# Side-chain preferences of a nanobody directed at a Microbacterium cysteine hydrolase

The target was a cysteine hydrolase family protein from Microbacterium sp. kSW2-24, with the sequence: MPLAPLDENVALIVVDLQVATAPRMEQDTLERVVANTNTLAAAFRASGKPVVVATVSGSVPGRTEMTKAHGVSTVPAGGDAPLPSLVTDAADIRIRRAPWSAFAGSDLHDQLSRRGVTQVVVTGVATSIGVESTARDAYALGYSVALPADAVMDFRPDVGAAHLAQIVPLLAEVTTTEELVAALGASGR

The starting binder was a nanobody (VHH) of 121 residues: QVQLQESGGGLVQAGGSLRLSCAASGTTSSILMTGWYRQAPGKEREFVAAIFRSGSTEYADSVKGRFTISRDNAKNTVYLQMNSLKPEDTAVYYCAVAVPPGNSPLAEYYWGQGTQVTVSS

Modelled complex:
Amino acid sequence: MPLAPLDENVALIVVDLQVATAPRMEQDTLERVVANTNTLAAAFRASGKPVVVATVSGSVPGRTEMTKAHGVSTVPAGGDAPLPSLVTDAADIRIRRAPWSAFAGSDLHDQLSRRGVTQVVVTGVATSIGVESTARDAYALGYSVALPADAVMDFRPDVGAAHLAQIVPLLAEVTTTEELVAALGASGR
Amino acid sequence: QVQLQESGGGLVQAGGSLRLSCAASGTTSSILMTGWYRQAPGKEREFVAAIFRSGSTEYADSVKGRFTISRDNAKNTVYLQMNSLKPEDTAVYYCAVAVPPGNSPLAEYYWGQGTQVTVSS
Repeated sequence: MPLAPLDENVALIVVDLQVATAPRMEQDTLERVVANTNTLAAAFRASGKPVVVATVSGSVPGRTEMTKAHGVSTVPAGGDAPLPSLVTDAADIRIRRAPWSAFAGSDLHDQLSRRGVTQVVVTGVATSIGVESTARDAYALGYSVALPADAVMDFRPDVGAAHLAQIVPLLAEVTTTEELVAALGASGR
Repeated sequence: QVQLQESGGGLVQAGGSLRLSCAASGTTSSILMTGWYRQAPGKEREFVAAIFRSGSTEYADSVKGRFTISRDNAKNTVYLQMNSLKPEDTAVYYCAVAVPPGNSPLAEYYWGQGTQVTVSS
């Protein structure tokens, strides 16, 4: 299905393109995800639309199979910094949080609500984790969600592909960087 | 499981050069990335440069064009060539490696003890 027209008050949410998440990602694909995210962020800023840069920092207390096997995972010093190759701006909304979702443990919803935002575009890593958690929370909070498939990735490609095919369509429109840039240009008339 | 030994720090005048080395031993086949971080007195530790298993590199904006990270796989050693050094480059430099911790999107990090770099004006 073609991408529907974007809402007037749409924001971009960049999820966890940061020093600590990069080592797990296939690097050529990560470069493309970062490049596509930079293209979208520039288009959003040029159109006067908010850009959110979210990074994971800290940990949450729940017991899991992973914490049993490896202990509590923490972000190392400096690891919550956005990747240097990700272009950021002083006007960007900055979110640092411990839970997977950019909306959990943060004031993101309050900040977007005050700006009248009704739709979010979600990019970054990992498709099945921070990206999906953020998209799922946005949907539950009443946002329309769009997700450019060429600006998300997972360190487990088959898992990412399954989520894009089977879960994300229940929460969002699946689109591309090119379609979103075109849609921003059309809405900006 | 991975042990790191930094070397090559020291005192140098502004405009000078140093080469830091980070030699890795232990279970090195699992290393996804080796990076350099630095911490100046009273400041937070900050990212400097990284080289990934693929050979791709990342640099902090403050060091681009002056610092070069490289790898010798035969020696399990990563180098940071630091040229055109400035007093603000004065810090303890830490080597870190990232290894996979199973199914987490975050890598597990192992750190060296650090090596002091002092740039005098």

Residues are numbered sequentially along each chain, without an antibody numbering scheme. The site centred on the target's helical stretch from Val19 to Arg24, with Gln27 and loops bearing Pro76, Pro84 and Phe155 nearby. The nanobody met it with all three complementarity-determining regions (CDRs) and part of its framework. All structures and binding outcomes described here were computed, and none was measured.

## Around the target's Pro23 and Gln27

The first step introduced F52Y in CDR2, and the variant's affinity was estimated to be far higher than that of the starting design. Like the phenylalanine before it, the binder's Tyr52 lay against the target's Ala22, Pro23 and Gln27. The added hydroxyl may suit a partly polar edge, but no new contact explained the gain. The mutation was carried forward.

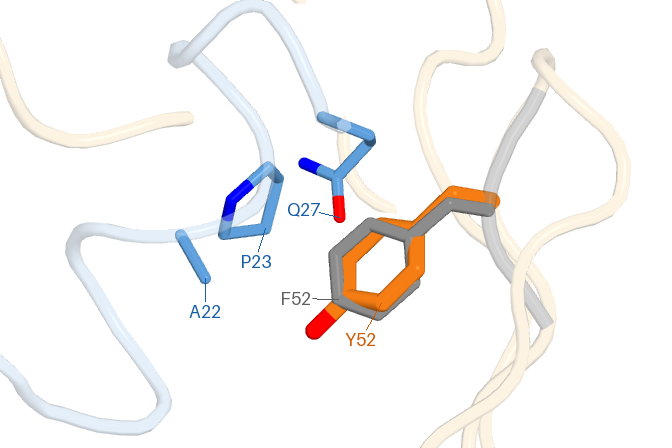
F52Y beside the target's Ala22, Pro23 and Gln27, with the old side chain in gray, the new one in orange and target residues in blue. Dashes in these pictures mark polar contacts in a single prediction; only those that persist from model to model count as bonds in the text.

For M33W in CDR1, the prediction was that binding deteriorated sharply. The binder's Met33 had rested on the target's Pro23, whereas the variant could not be placed reliably on the target. A rigid indole may fit this space less easily than a flexible methionine, and Met33 was kept.

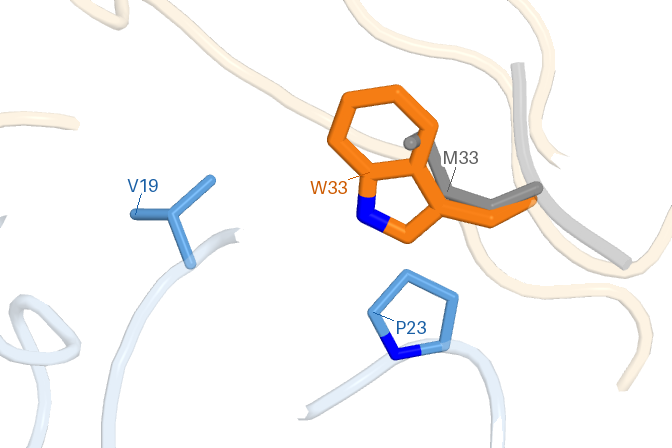
M33W near the target's Val19 and Pro23.

Evaluation of A98G/S104T/Y109I, all in CDR3, suggested much poorer binding. The binder's Ala98 and Tyr109 had packed against the target's Pro23 and Pro76, respectively, and the backbone of its Ser104 had hydrogen-bonded to the target's Arg24. With no dependable binding arrangement to inspect, the loss could not be assigned to one mutation, and all three were discarded.

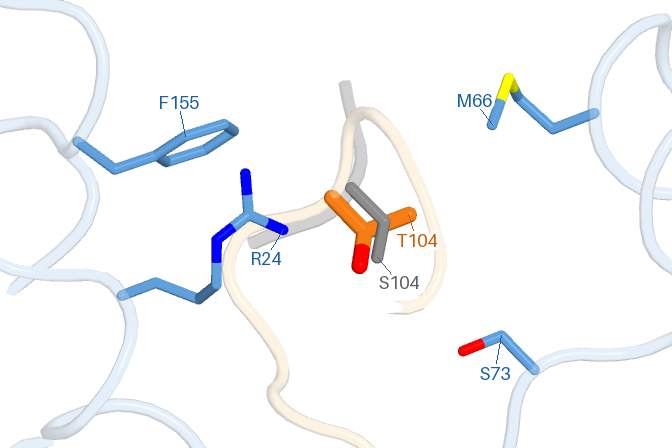
S104T with the target's Arg24, Met66, Ser73 and Phe155.

Against the target, the S56G variant was predicted to perform worse than the best design so far. Ser56 in CDR2 had only grazed the target's Gln27 and Glu31, and glycine kept no consistent contact. Losing a hydroxyl beside these polar residues, or loosening the loop, could account for the decline. The serine stayed.

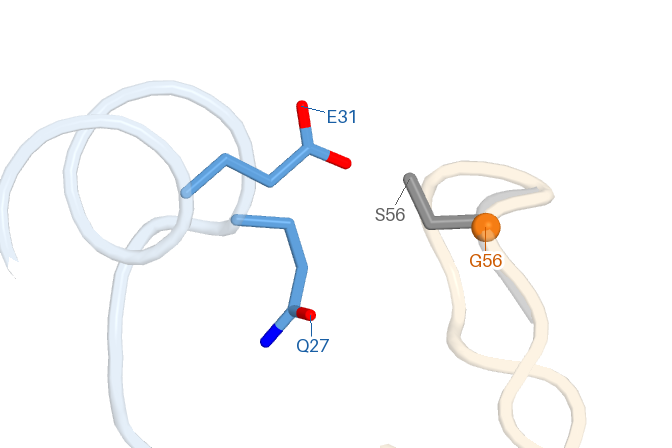
S56G beside the target's Gln27 and Glu31.

## CDR3 and the neighbouring CDR1 contact

The affinity of the S104D variant was estimated to be close to that of the best design so far. The binder's Asp104 preserved the backbone hydrogen bond to the target's Arg24 and added a bond to its Ser73, while framework Tyr37 gained contact with the target's Gly78. The cost of shedding water from a carboxylate may have offset these additions, and the mutation was not adopted.

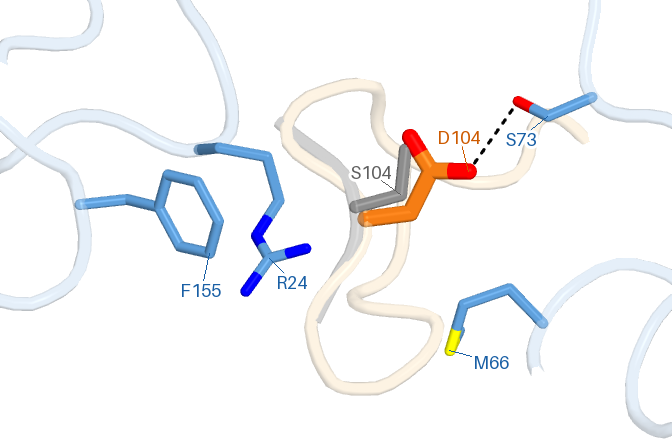
S104D among the target's Arg24, Met66, Ser73 and Phe155.

With Y109W, modelled binding weakened. The binder's Tyr109 had packed against the target's Pro76, and tryptophan reached both Pro76 and Pro23. Aromatic rings often stack well on proline, but the larger ring evidently fitted less well despite its wider reach, so tyrosine was retained.

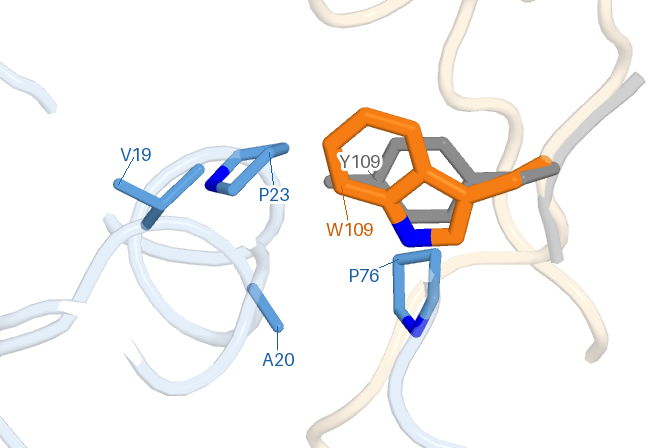
Y109W with the target's Val19, Ala20, Pro23 and Pro76.

Calculations on P101L pointed to much better binding. The binder's Pro101 had made only glancing contact with the target's Arg24, Met66 and His70, whereas leucine settled against His70. The binder's Tyr37 also gained contact with the target's Gly78. A longer hydrophobic side chain probably covered the histidine ring better, and removing proline may have relaxed the loop. P101L joined F52Y in the best design so far.

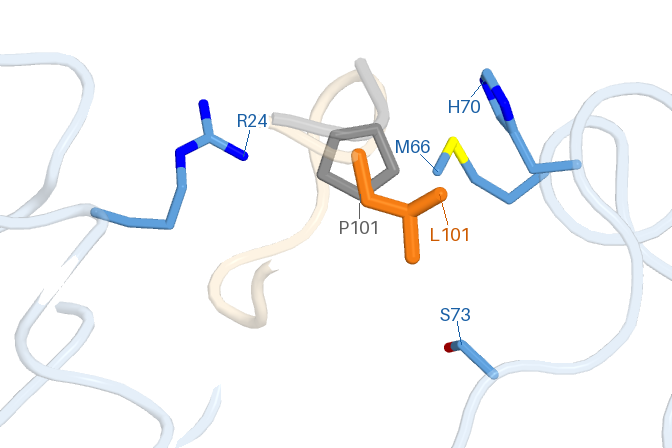
P101L near the target's Arg24, Met66, His70 and Ser73.

Tried again on this new background, M33W was predicted to perform worse than the best design so far. This time the binder's Trp33 could be placed against the target's Pro23, as methionine had been, and its Tyr109 gained a hydrogen bond to the backbone of the target's Ala20. The contacts did not explain the loss, but both attempts were consistent with limited room at position 33. Methionine again remained.

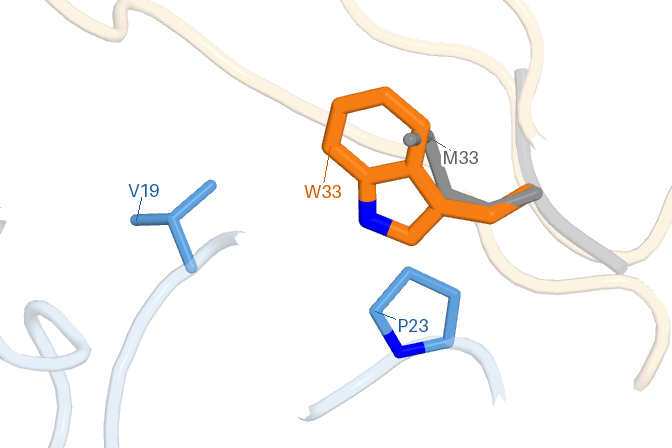
M33W, in the design carrying Leu101, near the target's Val19 and Pro23.

The G102I variant's affinity was estimated to be far lower than that of the best design so far. The backbone of the binder's Gly102 had hydrogen-bonded to the target's Arg24. Isoleucine lost this bond and packed against the target's His70, which the binder's Leu101 no longer did. A new bond from the binder's Tyr109 to the backbone of the target's Val19 did not compensate. The loop probably depended on a conformation that glycine adopts easily, and the mutation was dropped.

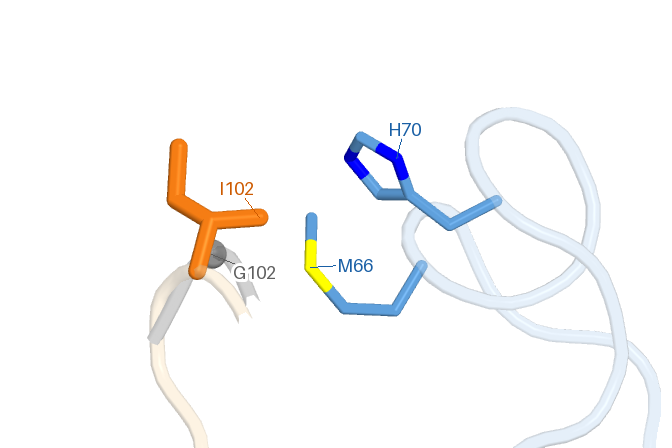
G102I beside the target's Met66 and His70.

For N103D, predicted binding held steady. Asparagine and aspartate alike only skimmed the target's Arg24, Met66, Phe155 and Arg156. The new negative charge formed no salt bridge with either arginine, suggesting that proximity alone was of little use, and the binder kept Asn103.

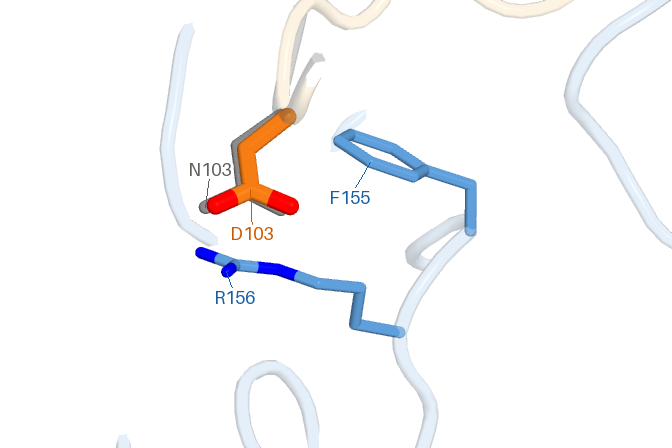
N103D near the target's Phe155 and Arg156.

Assessment of Y109L suggested far poorer binding. The binder's Leu109 still touched the target's Pro76, and its Ala107 gained a backbone-to-backbone hydrogen bond with the target's Ala20 and contact with Pro23. However, the binder's Phe47 and Glu58 lost their packing against the target's Val19 and Pro84, respectively. Together with the tryptophan result, this implied that tyrosine's particular shape helped seat the nanobody. Tyr109 was left in place.

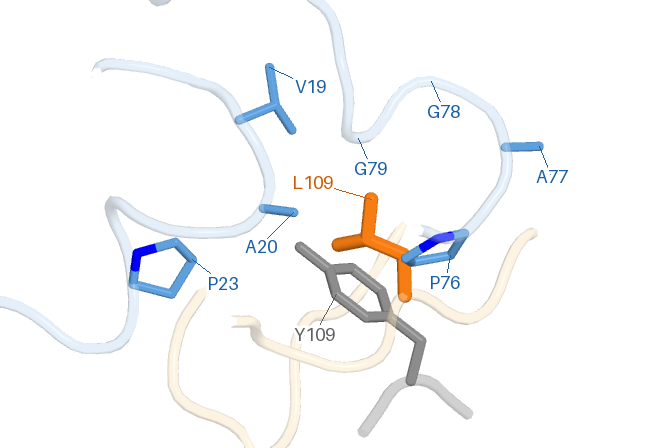
Y109L with the target's Val19, Ala20, Pro23 and residues Pro76 to Gly79.

## CDR2 and the tip of CDR3

The Y52L/S104E/P105D variant was predicted to perform far worse than the best design so far, and no credible complex emerged. The mutations removed the binder's aromatic ring from the target's Ala22, Pro23 and Gln27 and introduced two adjacent acids, one replacing the proline that had lain against the target's Ile129 and Phe155. A charge on that hydrophobic patch could be costly, but the effects were not separated. None was retained.

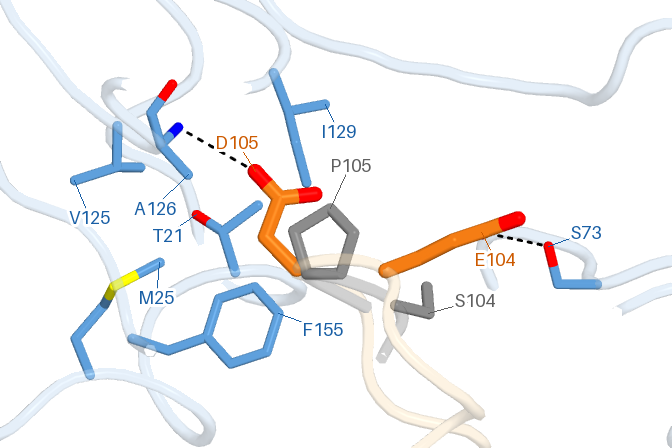
P105D and S104E near the target's Thr21, Met25, Ser73, Ile129 and Phe155.

Affinity with S56Y was estimated to be much lower than that of the best design so far, in which the binder's Ser56 now hydrogen-bonded to the target's Glu31. Tyrosine exchanged that bond for packing against the target's Gln27 and Glu31, and the contact between the binder's Tyr37 and the target's Gly78 disappeared. Since glycine had also fared poorly, a small hydroxyl-bearing residue seemed best suited here, and serine was kept.

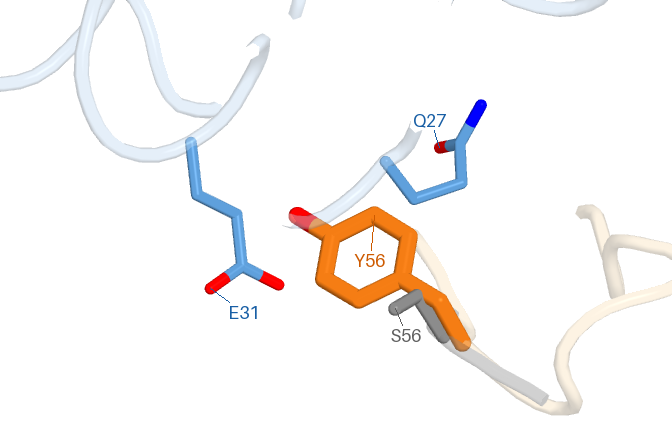
S56Y beside the target's Gln27 and Glu31.

With E58D in CDR2, computed binding was essentially unchanged. The binder's Glu58 had touched the target's Pro84 and hydrogen-bonded to both the backbone and side chain of its Ser85. The shorter aspartate kept only the Pro84 contact, so those bonds apparently contributed little overall. The mutation was not carried forward.

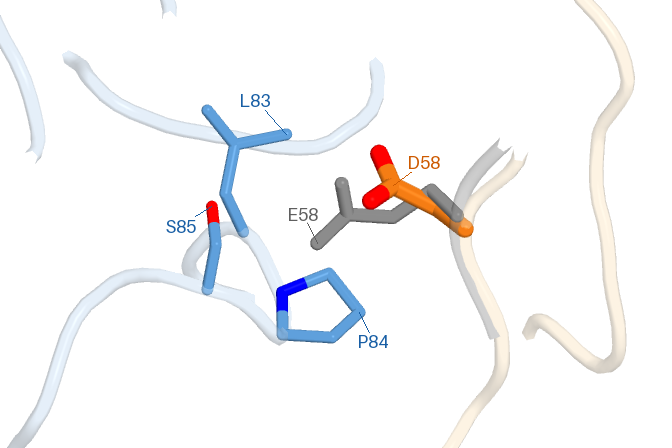
E58D with the target's Leu83, Pro84 and Ser85.

Modelling of Y59L/S104Y/P105Q indicated better binding. The binder's Tyr104 preserved the backbone bond to the target's Arg24, packed against its Met66 and Ser73, and hydrogen-bonded to the backbone of its Thr67 and Gly71. The binder's Gln105 took over proline's contacts with the target's Ile129 and Phe155, while position 59 in CDR2 remained at the fringe of the target's Pro84. The binder's Asn103 and Leu106 also gained packing against the target's Met66 and Thr21, respectively. Tyr104 made the most visible additions, but its contribution was not isolated, and all three mutations were adopted together.

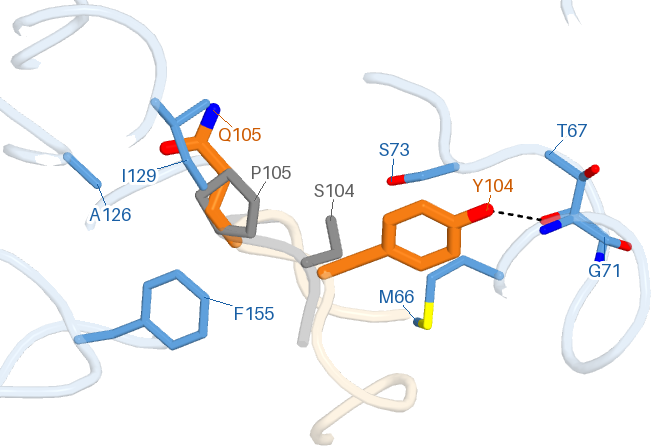
S104Y and P105Q among the target's Met66, Thr67, Gly71, Ser73, Ile129 and Phe155.

## The interface as a whole

The best design overall carried F52Y/Y59L/P101L/S104Y/P105Q. Its interface was modelled with confidence, and it was predicted to bind far better than the starting nanobody.

Its sequence was: QVQLQESGGGLVQAGGSLRLSCAASGTTSSILMTGWYRQAPGKEREFVAAIYRSGSTELADSVKGRFTISRDNAKNTVYLQMNSLKPEDTAVYYCAVAVPLGNYQLAEYYWGQGTQVTVSS

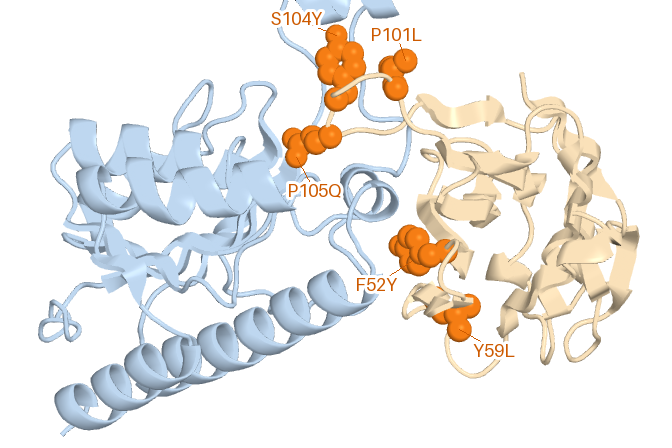
The whole final complex, with the target in pale blue, the binder in pale orange and side chains that differ from the start as orange spheres.

The predictions favored tyrosine at binder position 52, over the target's Ala22, Pro23 and Gln27, and hydrophobic leucine at 101, against its His70. They also favored keeping flexible Met33 on the target's Pro23, small polar Ser56 near its Glu31, and Tyr109 on its Pro76. Backbone hydrogen bonds from binder positions 102 and 104 held the target's Arg24, with glycine preferred at 102. Tyr104, which offered both a ring and a hydroxyl, and uncharged Gln105 were favored as part of a set with Leu59. Framework Tyr37, Arg45 and Phe47 supplied further packing, although they were never varied.

The predictions argued against extra bulk at binder positions 33, 56 and 102, glycine at 56, and either tryptophan or leucine at 109. A single acid at 103 or 104 brought no advantage, and the paired acids at 104 and 105 remained suspect, having been tried only alongside Y52L. Additional contacts alone were a poor guide, since several variants gained them and still lost predicted affinity.